Designing a minibinder for PTS system lactose-specific transporter subunit IIA

The target is the bacterial PTS system lactose-specific transporter subunit IIA.

Target sequence: MEKYEQIAFQIISNVGMAKSTFMEAISKSKEGNYTDADNLLKEGNQYLIDGHKVHKDLIQEEAKGESIPMNLLLVHAEDQLMSSEIIKEMAKELIYIHKHYKNN

Starting binder: SLAEAYRLVGEAARIAVERYGRENPDDPDVDVDVLIEYADEVGSSTSPSPEARLRMRRALDLVFLLGDDELVDALREALRRQ

Predicted starting complex, target first:
Amino acid sequence: MEKYEQIAFQIISNVGMAKSTFMEAISKSKEGNYTDADNLLKEGNQYLIDGHKVHKDLIQEEAKGESIPMNLLLVHAEDQLMSSEIIKEMAKELIYIHKHYKNN
Amino acid sequence: SLAEAYRLVGEAARIAVERYGRENPDDPDVDVDVLIEYADEVGSSTSPSPEARLRMRRALDLVFLLGDDELVDALREALRRQ
Repeated sequence: MEKYEQIAFQIISNVGMAKSTFMEAISKSKEGNYTDADNLLKEGNQYLIDGHKVHKDLIQEEAKGESIPMNLLLVHAEDQLMSSEIIKEMAKELIYIHKHYKNN
Repeated sequence: SLAEAYRLVGEAARIAVERYGRENPDDPDVDVDVLIEYADEVGSSTSPSPEARLRMRRALDLVFLLGDDELVDALREALRRQ
């Protein structure tokens, strides 16, 4: 397995867990389970941090002069990392809305 | 403009990396000097090339990892005004 494909899979795995966890947090807030929603938001954020940490190692290689090959799987992983930041922000807003605007 | 976006992202990445380095001086996994140079290279770019834009995106991801919420929000606001 090539090094950069392994890096890409690690990013994709962490991002996938983060996205799934953020979606579950939103679901809990719809049910009125705000404690569970907040805990899931924290858990999803840790997966996202772990994905970013793997990515930071790649950035440091490039900064040291290593040529990072154009690899479609790696580009996809980087796109997923960015999309997960967006999903996190949307989850935070949706949880806020369910806490403050929905009647029981 | 593209050049201003590069400058803003590079500056934010430098701030995030410098702060992280001060707060975590013994972290063996983060090479602060190398990442500062990376951030500065991004910030000085005027290139529309896909490679330059990819490096800007990578610098932005450093801001998400290493920056605090205040820095991230400030960068978003500055970029929105572009």

All structures and binding outcomes here are computed predictions, not measurements.

The first candidate carries Y38N, in the binder's second helix, and predicted binding deteriorates sharply. Y38 lies against the target's I59, E62 and A63 and hydrogen bonds to E62, whereas the asparagine variant cannot be placed reliably on the target. Asparagine can form hydrogen bonds too, but probably lacks the reach and broad surface of the ring.

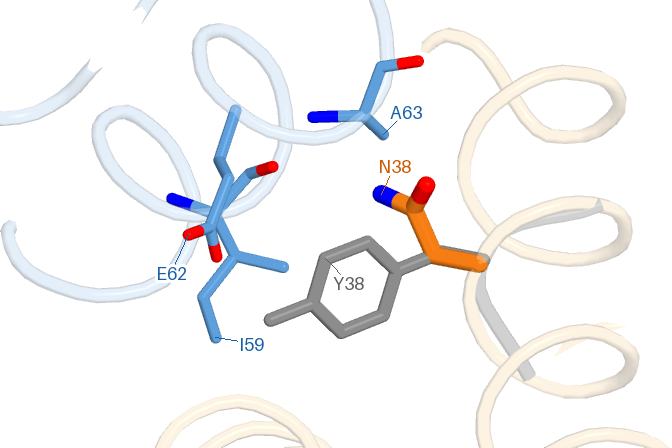
Y38N is shown near the target's I59, E62 and A63, with the old side chain in gray, the new one in orange and target residues in blue. Only one of the repeated predictions is pictured each time, with dashes for its possible hydrogen bonds; the discussion ignores those that don't recur across predictions.

R57Q modifies the third helix, and predicted affinity falls steeply. R57 touches the target's M82 and forms a salt bridge with its D79. With neutral glutamine there is no dependable model of the complex, which suggests that a positive charge facing D79 matters.

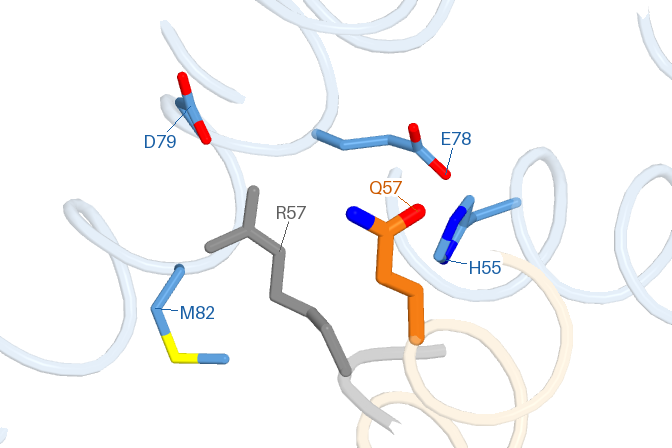
R57Q is shown with the target's H55, E78, D79 and M82.

For the candidate combining D29E and R58K, computed affinity drops far below that of the working design, still the starting sequence. The binder's loop residue D29 makes backbone hydrogen bonds with the target's K56 and Q60, while R58 rests on target I59 and pairs with both E62 and E78. The variant's position is uncertain. Lysine may span two acids less well than arginine does, but either replacement could be responsible.

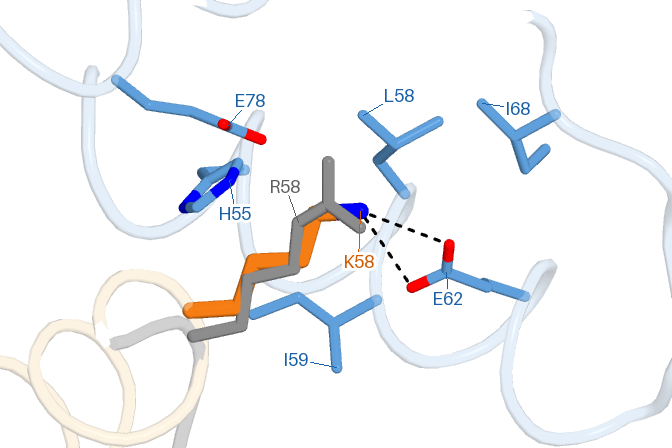
R58K is shown among target residues including I59, E62 and E78.

Under D31Q, interaction with the target is expected to be essentially unaffected. This loop position keeps its backbone hydrogen bond to the target's Q60, now also leans on that residue, and trades a salt bridge with target K64 for a hydrogen bond. A neutral polar partner seems to be enough for K64, but the working design keeps D31.

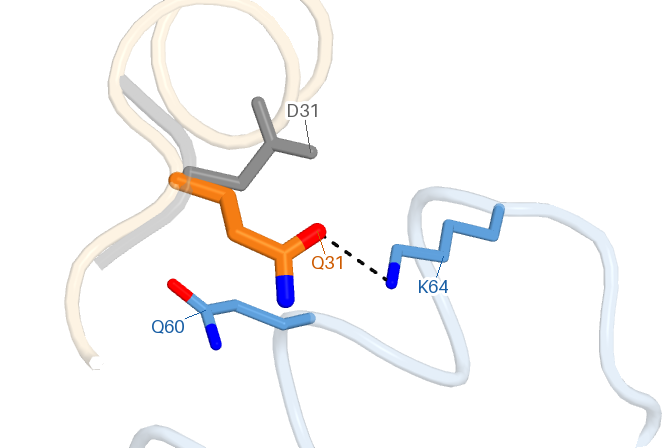
D31Q is shown beside the target's Q60 and K64.

L60I with L62A, set against the working design, is predicted to be much weaker. The two third-helix leucines cover different target patches, L60 at M82 and L62 at K56 and I59, and no convincing complex emerges without them. Alanine may leave a gap, and branched isoleucine may suit the helix less well; their effects cannot be separated.

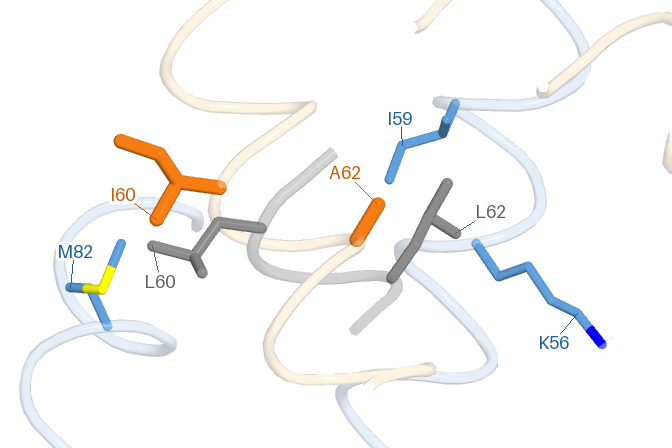
L60I and L62A are shown with the target's K56, I59 and M82.

After L35Q and R57G together, modelled binding deteriorates greatly. L35, in the second helix, normally touches the target's Q60, and R57 supplies the charge opposite target D79. The variant has no reliable placement. Glycine removes that charge and may loosen the helix, though losing the leucine could also contribute.

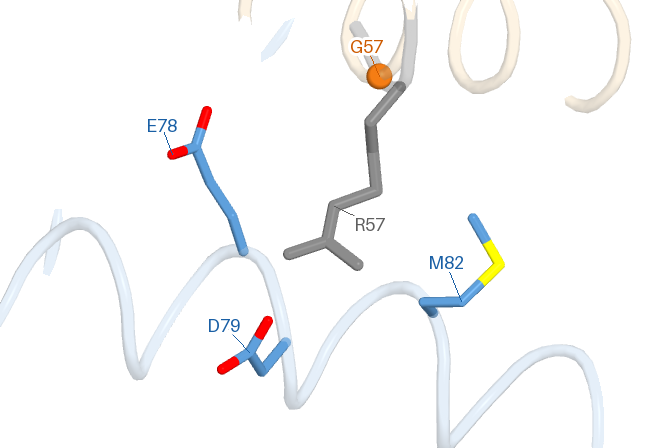
R57G is shown with the target's E78, D79 and M82.

The next candidate alters the loop through D31L, and its predicted affinity falls a long way. Leucine can offer the target's K64 neither a salt bridge nor a side-chain hydrogen bond, and the bound arrangement becomes uncertain. Since glutamine is tolerated here, polarity appears to matter more than charge.

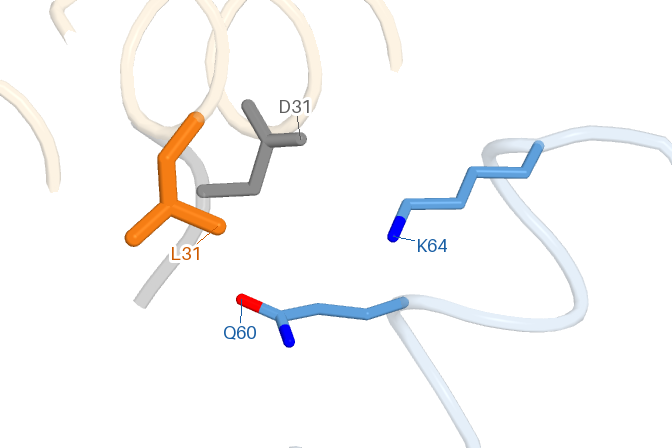
D31L is shown beside the target's Q60 and K64.

For the candidate with F64Y and L66F, both in the third helix, predicted affinity rises. Y64 keeps the phenylalanine's contacts with the target's M82 and E85 and adds H52. F66 reaches target K56, where L66 had no lasting contact, while the binder's V30 lets go of that lysine. The larger aromatic side chains plausibly cover this stretch of target helix better, although neither can be credited alone. Both enter the working design.

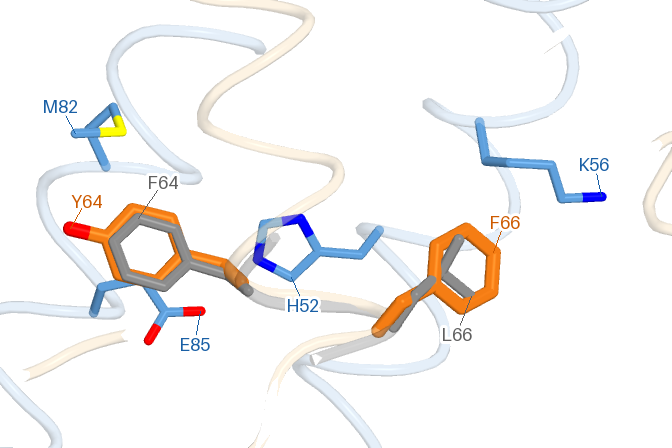
F64Y and L66F are shown with the target's H52, K56, M82 and E85.

Under Y38N, now made in the updated working design, the interaction is predicted to be strongly disfavoured. Once again, removing the ring from the target's I59, E62 and A63 leaves no trustworthy complex. The new aromatics apparently cannot make up for it.

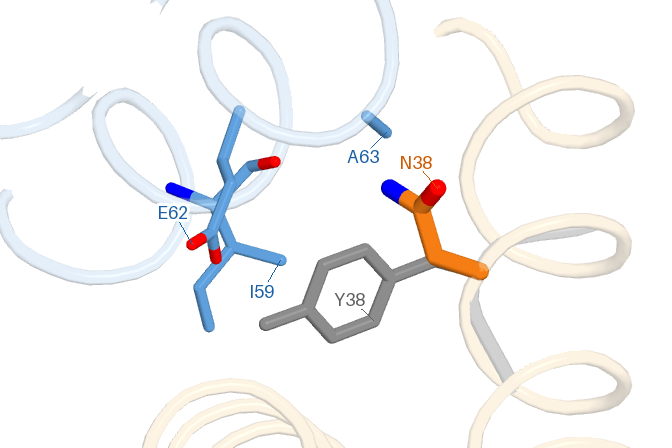
Y38N is overlaid on the working design's pose near the target's I59, E62 and A63.

L62K with L65I is computed to bind far more weakly than the working design. The binder's L62 sits against target K56 and I59, and its L65 against H52, K53 and K56. The variant's contacts cannot be read with confidence. A lysine near the target's own lysines may be repelled, and isoleucine may fit differently, but the pair does not isolate either cause.

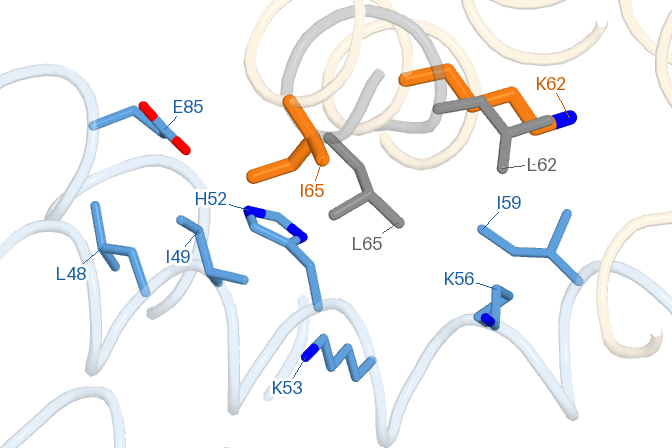
L62K and L65I are shown among target residues including H52, K53, K56 and I59.

Predicted binding after D29G and Y38D deteriorates severely, and the binder finds no well-defined position. Glycine could loosen the loop that hydrogen bonds to the target's K56 and Q60. Aspartate removes the tyrosine ring and would put a negative charge near target E62, a plausible problem given the Y38N results.

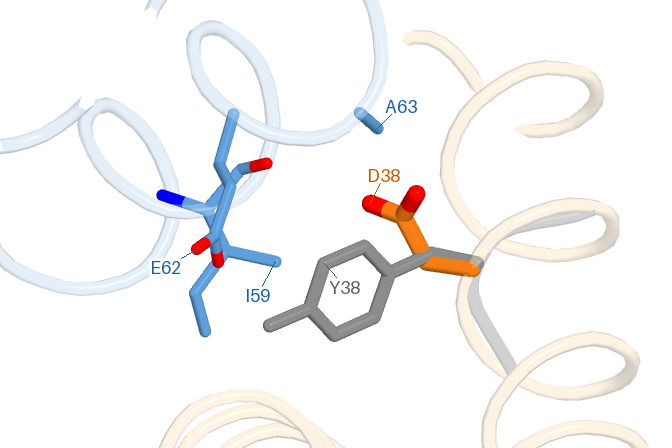
Y38D is shown with the target's I59, E62 and A63.

With R58H as the only replacement, modelled affinity falls sharply. Histidine still touches the target's I59 and hydrogen bonds to E62, but the salt bridges to E62 and E78 disappear, along with the contact to H55. The binder's R55 also stops resting on target E62, and its L62 on target K56. This acidic pair seems to need arginine's length and charge.

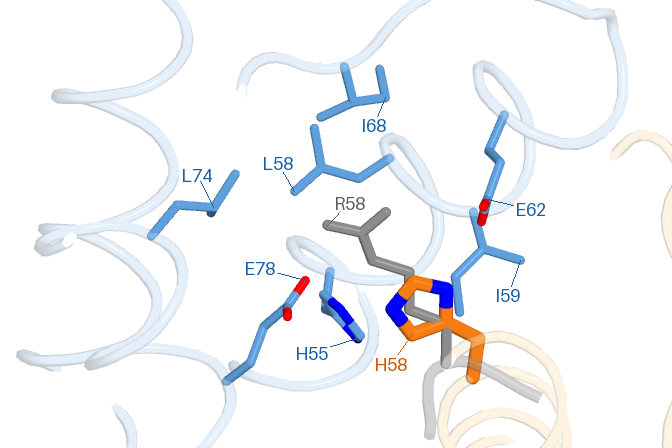
R58H is shown among target residues including H55, I59, E62 and E78.

For the L60E candidate, expected affinity rises above that of the working design. Glutamate lies against the target's M82 just as leucine did, and the only new feature is the binder's D73 approaching target E89, a meeting of like charges that would normally be unfavourable. The contacts do not explain the gain. E60 is carried forward.

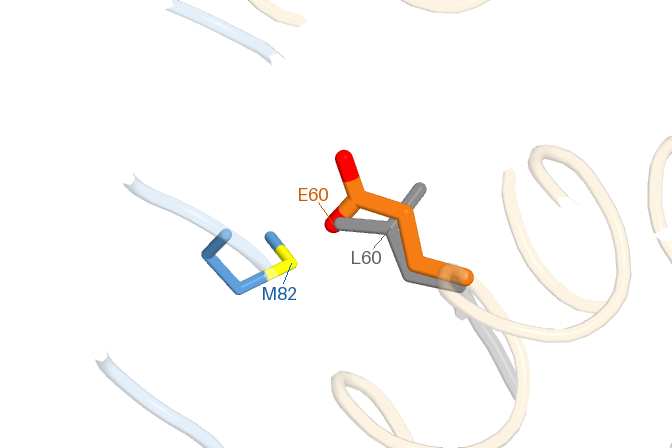
L60E is shown next to the target's M82.

Under D61A, interaction with the target is predicted to be favoured. D61, in the third helix, presses against the target's H52 and H55 and hydrogen bonds to H55. Alanine only grazes those histidines and M82, while the binder's L54 gains a contact with target M70. Perhaps taking the aspartate out of water costs more than its hydrogen bond repays. A61 joins the working design.

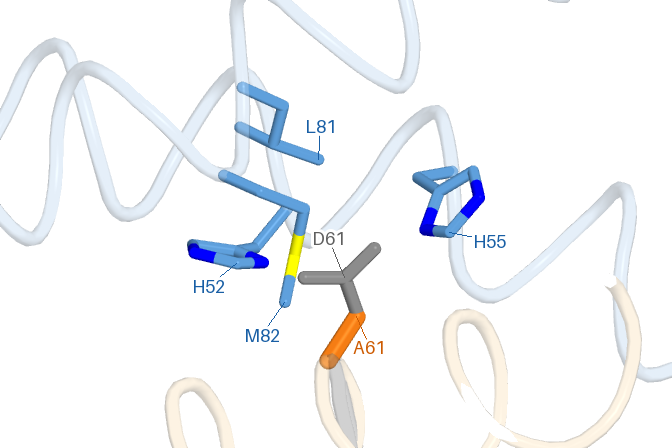
D61A is shown with the target's H52, H55, L81 and M82.

E60R with L65K, compared with the working design, is predicted to be weaker. R60 loses steady contact with the target's M82, and K65 keeps target H52 and K56 but loses K53. Although the binder's L54 picks up target V75, its R58, L62 and Y64 each give up a contact. Extra positive charge near the target's lysines may unsettle the helix, but either replacement could account for the loss.

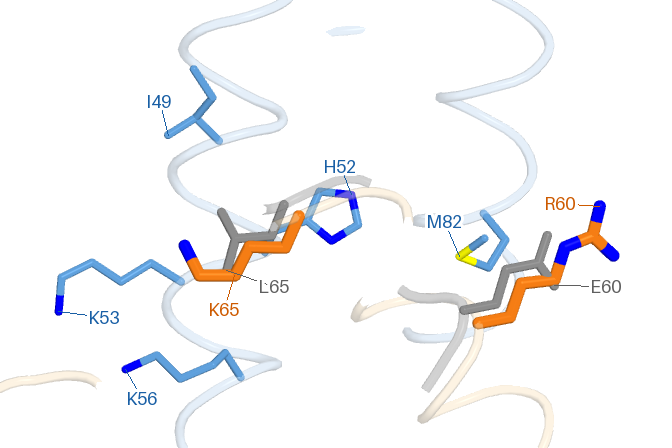
E60R and L65K are shown with target residues including H52, K53, K56 and M82.

Computed binding after L65H remains comparable. Histidine covers the same target residues as leucine, H52, K53 and K56, although the binder's L62 slips off target K56 and its Y64 off target H52. A mostly neutral ring seems an adequate substitute, and the working design retains L65.

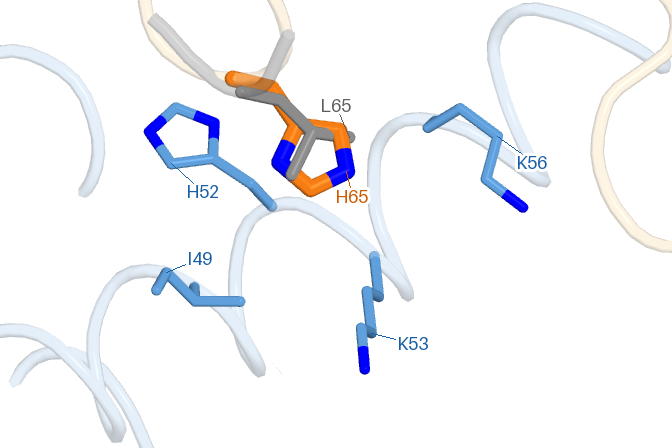
L65H is shown with the target's I49, H52, K53 and K56.

L54R and R57Q together modify the third helix, and predicted affinity rises. Position 54 leaves the target's M70 to lie against V75 and form a salt bridge with D79. Q57 hydrogen bonds to that same aspartate in place of the old salt bridge and touches target M82. The binder's R58 gains target I68, while its L62 loses target K56. R57Q alone was very damaging in the starting design, so R54 probably takes over as the charge facing D79, though the intervening replacements may also matter. Both are kept.

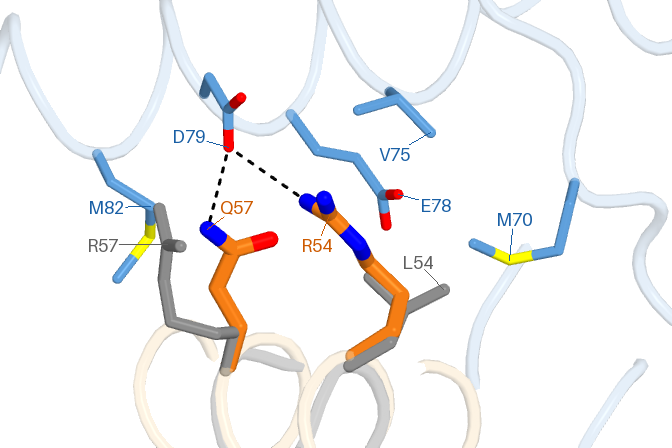
L54R and R57Q are shown with the target's M70, V75, E78, D79 and M82.

The best design overall carries L54R, R57Q, L60E, D61A, F64Y and L66F. It is predicted to bind far better than the starting binder, with a confidently modelled interface.

Final binder: SLAEAYRLVGEAARIAVERYGRENPDDPDVDVDVLIEYADEVGSSTSPSPEARRRMQRAEALVYLFGDDELVDALREALRRQ

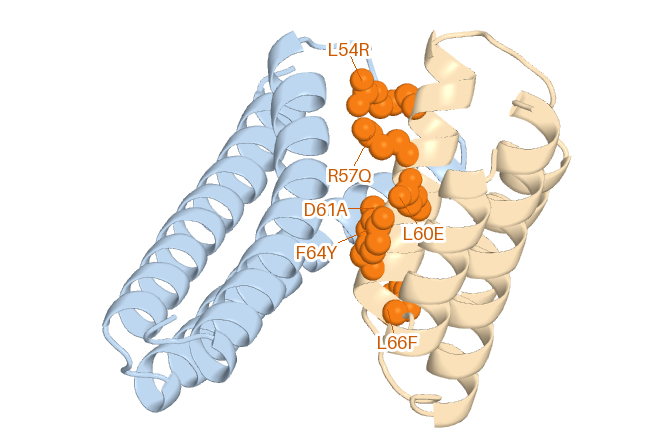
The final complex is shown with the target in pale blue, the binder in pale orange and the side chains that differ from the start as orange spheres.

The predictions favour a binder that meets the target's acids with arginines: R58 for E62 and E78, and one for D79, supplied in the best design by R54 with Q57 alongside. The binder's R76 also pairs with target E89, though no candidate tests it. Aromatic side chains suit the target's helical surface, with Y38 over I59, E62 and A63, and Y64 and F66, favoured as a pair, along H52, K56, M82 and E85.

Elsewhere on the binder, the predictions favour a polar residue at 31, glutamate over leucine at 60, small alanine over aspartate at 61, and leucine or histidine at 65. D29, L35 and L62 are sensible to keep, although each is replaced only alongside another residue. The changes to avoid are shrinking Y38, replacing R58, making position 31 hydrophobic, leaving target D79 without a positive partner and, less certainly, adding lysines opposite the target's K53 and K56.